# Mutating a nanobody against a ClbS/DfsB family four-helix bundle protein

The starting design was a 118-residue nanobody that sat mainly against the helices of its target, a ClbS/DfsB family four-helix bundle protein from candidate phyla bacteria. Every structure and binding effect described here was computed, not measured.

Target sequence: MGAGSNHTPDDGGTMGAKQDLLQQAEQEYDGLKAAIKGLDEAQMSQVWLGSWGVREILAHITGWHHEMIPALERLGRGEAAYPDGAYDDFDSWNARFVEVRKGRAPGDILRELDASHRALLSAASRLPDEHFAEGKSASGLVDGVAAGHYREHAEQIRQWRHR

Starting nanobody: EVQLVESGGGVVQPGGSLRLSCAASGFDFIFDSMYWYRQAAGIERELIATILRMGSTYYVDSVKGRFTISRDNSENTMYLQMNSLRAEDTGLYYCARDRLGNYDKKYWGQGTLVTVSS

Predicted starting complex, target first:
């Protein structure tokens, strides 16, 4: 089923934007899973993206899910998602997310990722639609740590596999 | 209101350098991938450089080794360092934010003009 034949979120406004983004996040998650399909543990541990491989990619995505679920909940309470400057140093945060999962089997990381993906989208779905209006924090958060994040890493993984 | 404002364009000789800036406001930029496009007269906009939200960069072949994209999340600003400029680099340079879903429309700046000529 292609989004192209059914693009009738009404006007791309508040009521349609949330559902479109959540649907896209599911589609891109499926794309990420497809990009890693068939890799064995050695392939998932192979380093090819700086000091990372597929397992590190999955680990840091999982870490961002856990970090942003409370941020979405804070938005739902009328609070700021996070303090100014909290995430200015991506490398430090990514390194922490990878380090806390060091030594875990890729299958365990995949199970945690699947659960955290569902939990993130569940948290986002509980936010009222107005949080997903243009310029609002929830749309950027969900795109940044889910939909867009999955798409970008899936593309990197595909390129690596076809090298 | 989402705004992107490019600056730093100008007239330079072949072999010269320029540094373009893209200041973003109206959204928290840190979780977005950002893009530089250029448009020569009579041609469609061309994506030339990408910086992903995790910091990876991509370039089209015509600018690899000469252009460097970077970002400063604390200042909500993206940069394009352009070295070894050539006449064919002449054009209007736009920064863009692009998101999935009903965010398929890119937000564009107004552009900053780069002219490479003697």
């Amino acid at each position: 089923m292609g989004a192209g034949s059914n693009h009738t979120p009404d006007d791309g406004g508040t009521m349609g934007a949330k559902q479109d983004l959540l649907q896209q996040a599911e589609q891109e998650y499926d794309g990420l899973k497809a990009a890693i399909k068939g890799l064995d543990e050695a392939q998932m541990s192979q380093v090819w993206l700086g000091s990372w491989g597929v397992r590190e990619i999955l680990a840091h995505i999982t870490g961002w899910h856990h970090e942003m679920i409370p941020a979405l909940e804070r938005l739902g309470r009328g609070e700021a998602a996070y303090p100014d400057g909290a995430y200015d140093d991506f490398d430090s945060w990514n390194a922490r997310f990878v380090e806390v999962r060091k030594g875990r089997a890729p299958g365990d990381i995949l199970r945690e990722l699947d659960a955290s993906h569902r939990a993130l989208l569940s948290a986002a779905s509980r936010l009222p639609d107005e949080h997903f209006a243009e310029g609002k924090s929830a749309s950027g958060l969900v795109d940044g740590v889910a939909a867009g994040h999955y798409r970008e890493h899936a593309e990197q993984i595909r390129q690596w596999r076809h090298r | 209101e989402v705004q992107l404002v490019e600056s730093g364009g100008g007239v330079v000789q072949p072999g010269g350098s320029l540094r373009l800036s893209c200041a973003a406001s109206g959204f928290d930029f840190i979780f977005d991938s950002m893009y530089w496009y250029r448009q020569a007269a009579g041609i469609e906009r061309e994506l030339i450089a990408t910086i992903l939200r995790m910091g990876s960069t991509y370039y089209v072949d015509s600018v690899k080794g000469r252009f460097t994209i970077s970002r400063d999340n604390s200042e909500n600003t993206m940069y394009l360092q352009m070295n070894s400029l050539r006449a064919e680099d002449t054009g209007l340079y736009y920064c863009a934010r692009d998101r999935l879903g009903n965010y398929d429309k890119k937000y564009w700046g107004q552009g900053t003009l780069v002219t490479v000529s003697s």

Residues are numbered sequentially along each chain, not by an antibody scheme. In the binder's CDR1 loop, F31 lay among target residues including M68, Y82, F90 and L141, while D32 sat near target D143. In CDR2, R53 paired with target D143 and E152, and M54 rested against target W52 and H153. CDR3 reached target Q24, E28 and R151 through L100, and target E134 through Y107. Each step mutated the incumbent, the best design so far, and was compared with it.

## Step 1: R53->L

With R53->L in place, the binder was predicted to bind far more loosely. The arginine had formed salt bridges with target D143 and E152 and a hydrogen bond to the backbone of target G148. Leucine can do neither, which probably explained the loss, although the variant could not be placed reliably. The starting design stayed the incumbent.

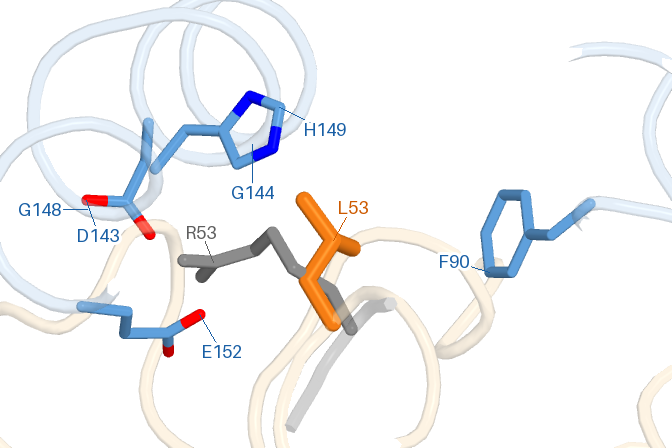
R53->L laid onto the earlier pose, with the old side chain gray, the new one orange, and target residues including D143, G148 and E152 blue. Dashes in these pictures mark polar contacts in a single prediction; the text counts only contacts that most of the models share.

## Step 2: M54->G

The M54->G mutation was computed to be affinity-reducing. Glycine removed the side chain that had leaned on target W52 and H153, and no dependable pose emerged. Lost packing was a likely cause, perhaps along with a floppier CDR2. Methionine was kept.

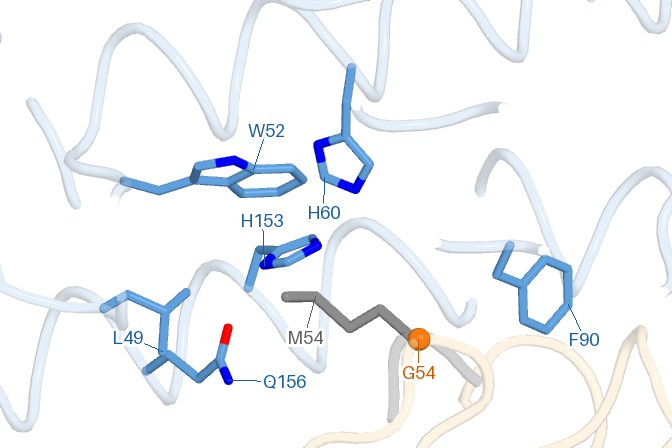
M54->G laid onto the earlier pose, near target W52, H60 and H153.

## Step 3: M54->N

For M54->N, binding was expected to fall sharply, and the mutation was discarded. The pose was again uncertain. Short, polar asparagine is a poor substitute for methionine against aromatic rings. Together with the glycine result, this suggested that the patch at target W52 and H153 preferred a longer, nonpolar partner.

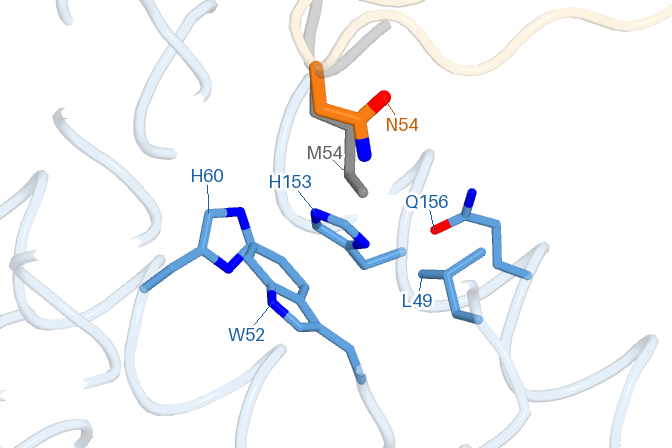
M54->N laid onto the earlier pose, near target L49, W52 and H153.

## Step 4: Y103->W

Carrying Y103->W, the binder was predicted to bind about as before. The CDR3 tyrosine had lain against target S139, whereas tryptophan only grazed target T8, and binder F31 lost contact with target Y87 and V145. The larger ring offered no evident advantage, so tyrosine stayed.

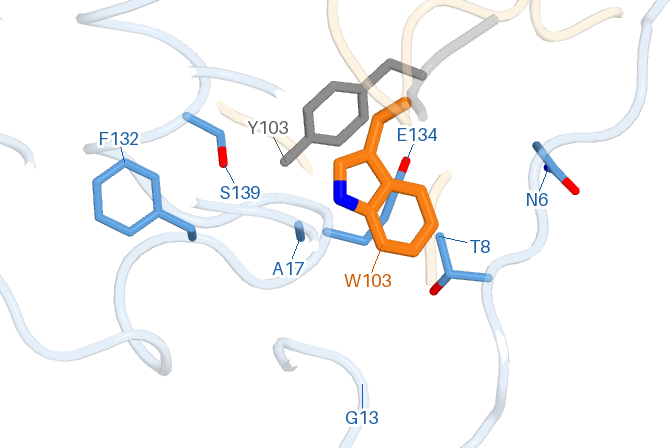
Y103->W with target T8, E134 and S139.

## Step 5: F31->K

The prediction classed F31->K as strongly affinity-reducing, and it was dropped. Phenylalanine had occupied a largely hydrophobic pocket lined by target W64, M68, Y82, Y87, F90, L141, G144 and V145. The variant had no trustworthy pose, but burying a charge among those residues would presumably be costly.

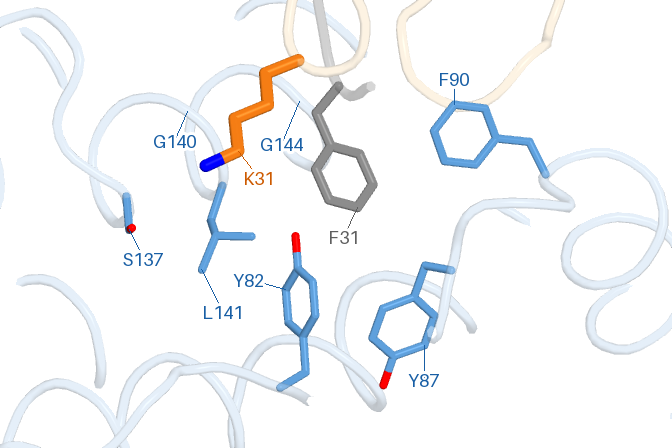
F31->K with target Y82, Y87, F90 and L141.

## Step 6: F31->T

For F31->T, modelled binding fell steeply, so F31 was retained. This variant also lacked a reliable pose. Threonine is uncharged, so charge alone could not account for both results at this position. The shared problem was more likely the loss of a large hydrophobic ring from the pocket.

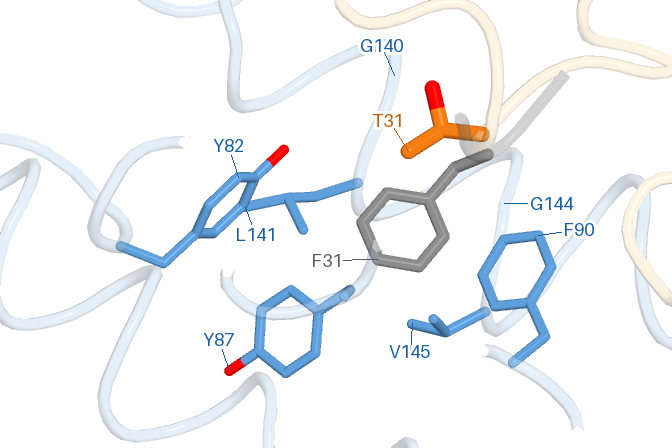
F31->T laid onto the earlier pose, among target Y82, F90, L141 and V145.

## Step 7: L100->I

Once L100->I was made, the binder was predicted to bind more tightly. Leucine had touched target Q24, E28, A147 and R151; isoleucine instead met target L21, S139 and D143. Nearby, binder Y103 gained packing against target Q24 and D143 and a hydrogen bond to the latter. Binder R99 lost its contact with target D143, as did binder F31 with target Y87.

Isoleucine is the same size as leucine but branches closer to the backbone, so the benefit may have come from reseating CDR3. This variant became the incumbent.

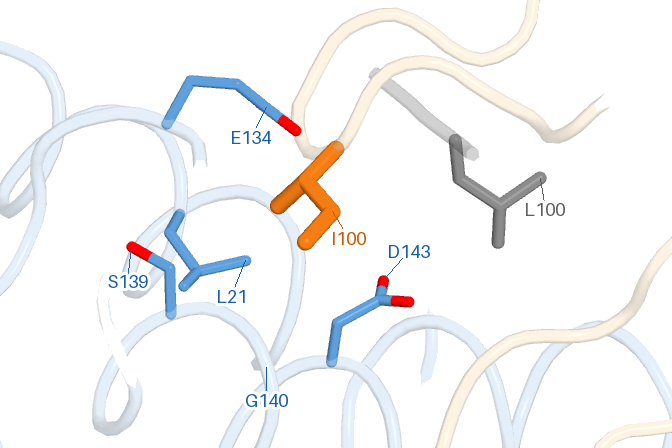
L100->I, with the old binder laid onto the new pose, beside target L21, S139 and D143.

## Step 8: D32->Y

The D32->Y mutation was computed to be affinity-enhancing. In CDR1, aspartate had held a negative charge close to target D143. Tyrosine removed that charge and settled against target G140. Binder R53 and framework N73 gained hydrogen bonds to the backbones of target D143 and D88, respectively, though R53 lost its packing against target E152. Relief of repulsion plausibly contributed, and Y32 joined I100 in the incumbent.

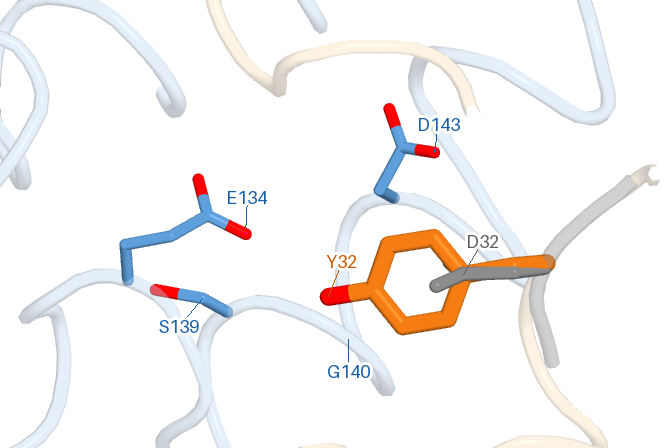
D32->Y with target S139, G140 and D143.

## Step 9: Y32->L

For Y32->L, binding was expected to fall. Leucine gave up the packing against target G140 and only brushed target D143. Binder D28 lost its hydrogen bond and packing with target S137, while binder F31 exchanged target G140 for W64. Both tyrosine and leucine are neutral, so shape or polarity apparently mattered too. The incumbent kept Y32.

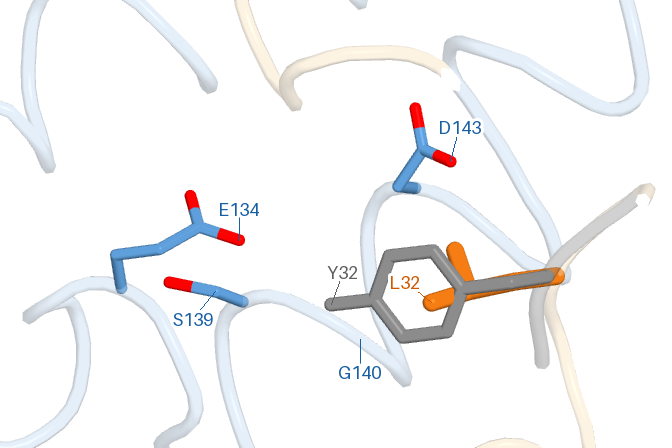
Y32->L with target E134, G140 and D143.

## Step 10: G101->R

With G101->R, predicted binding stayed much as it was. The backbone at this CDR3 position kept its hydrogen bond to target Q24, and the new side chain lay against target A17, D20 and L21. The added contact brought no clear gain, perhaps because ordering a long side chain has its own cost. Glycine remained.

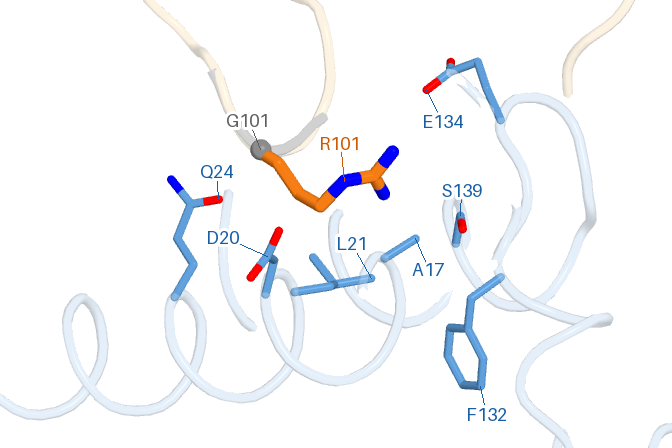
G101->R with target A17, D20, L21 and Q24.

## Step 11: Y107->W

The prediction classed Y107->W as roughly affinity-neutral. Either ring at this CDR3 position rested against target E134, and tryptophan added a hydrogen bond to it. Such a bond may yield little when it merely replaces one to water. The mutation was not carried forward.

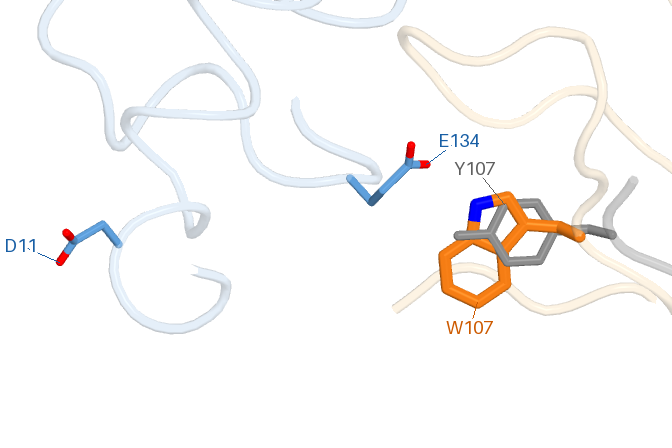
Y107->W with target D11 and E134.

## Step 12: G26->I

For G26->I, binding was expected to hold. Glycine and isoleucine alike made only glancing contact with target G135, suggesting that this CDR1 position was too peripheral for added bulk to help. The incumbent was unchanged.

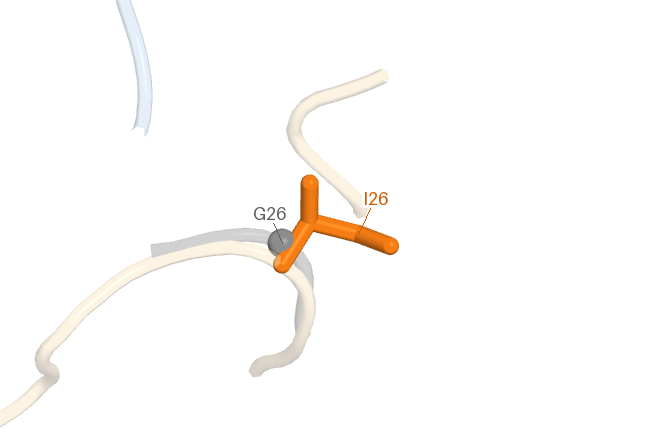
G26->I, with no target residue close enough to be drawn.

## Step 13: Y32->H

Once Y32->H was introduced, the binder was predicted to bind more tightly. Tyrosine had packed against target G140, whereas histidine only skimmed target G140 and D143. Elsewhere, binder I100 gained contact with target E134. The smaller ring may have let CDR3 settle, but histidine's own contacts did not explain the gain. H32 replaced Y32 in the incumbent.

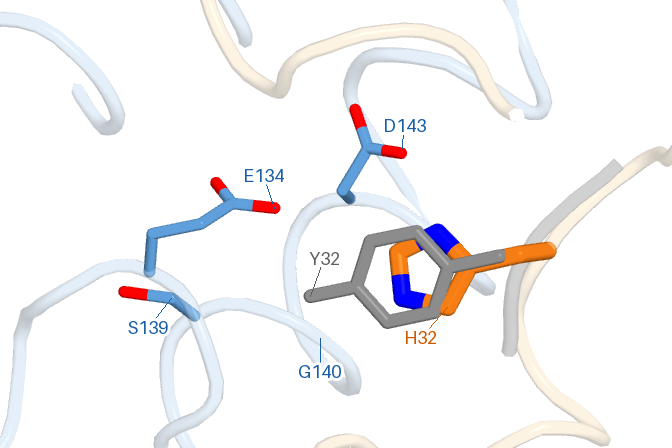
Y32->H with target E134, G140 and D143.

## Step 14: G26->M

The G26->M mutation was computed to be about affinity-neutral. Like glycine, methionine scarcely reached target G135, and binder M54 lost contact with target H60. As with isoleucine, a hydrophobic side chain seemed to find little to engage here, and G26 stayed.

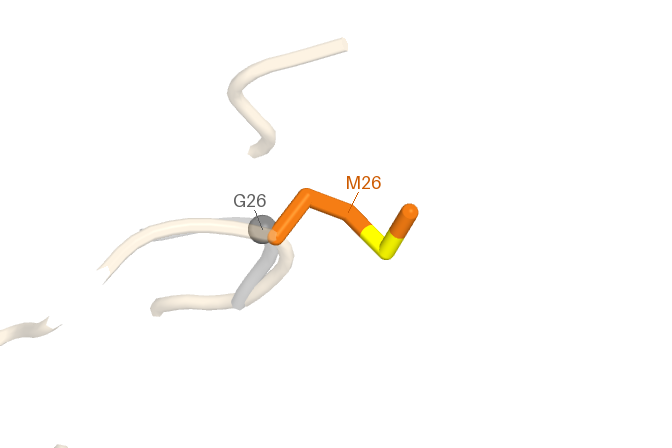
G26->M, with no target residue near enough to appear.

## Step 15: Y103->N

For Y103->N, modelled binding held about level. Tyrosine had packed against target Q24, D143 and R151, with hydrogen bonds to target D143 and the G148 backbone. Asparagine replaced these with a hydrogen bond to target R151. Binder R53 came near the like charge of that same arginine, and binder M54 exchanged target H60 for W64. The contacts did not explain why so much change cost so little. The incumbent kept Y103.

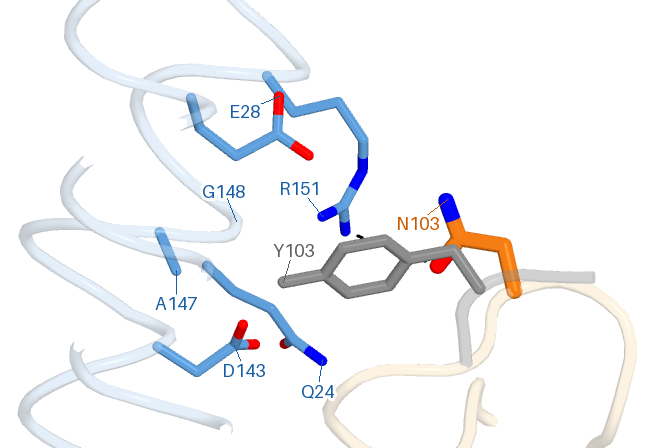
Y103->N with target Q24, D143, G148 and R151.

## The final design: D32->H + L100->I

The best design was the incumbent from step 13, carrying D32->H + L100->I. It was predicted to bind far better than the starting design, with a confidently modelled interface.

Final nanobody: EVQLVESGGGVVQPGGSLRLSCAASGFDFIFHSMYWYRQAAGIERELIATILRMGSTYYVDSVKGRFTISRDNSENTMYLQMNSLRAEDTGLYYCARDRIGNYDKKYWGQGTLVTVSS

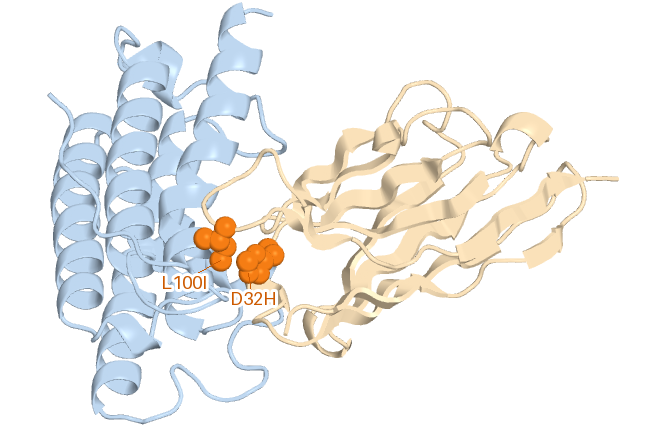
The final complex, with the target pale blue, the binder pale orange, and the side chains from D32->H + L100->I as orange spheres.

## What the predictions favored

The predictions favored a binder anchored by a large hydrophobic ring at position 31, facing target M68, Y82 and L141; arginine at 53, bridging target D143 and E152; and a long nonpolar side chain at 54, which finished against target H60 and H149. Around these anchors, they preferred isoleucine to leucine at binder position 100 and a polar ring at 32, histidine most of all. Binder positions 26, 101, 103 and 107 tolerated the mutations tried without clear benefit.

The changes to avoid, by these predictions, were lysine or threonine in place of the binder's F31, a nonpolar replacement for R53, a shortened side chain at 54, and either leucine or a negative charge at 32, beside target D143.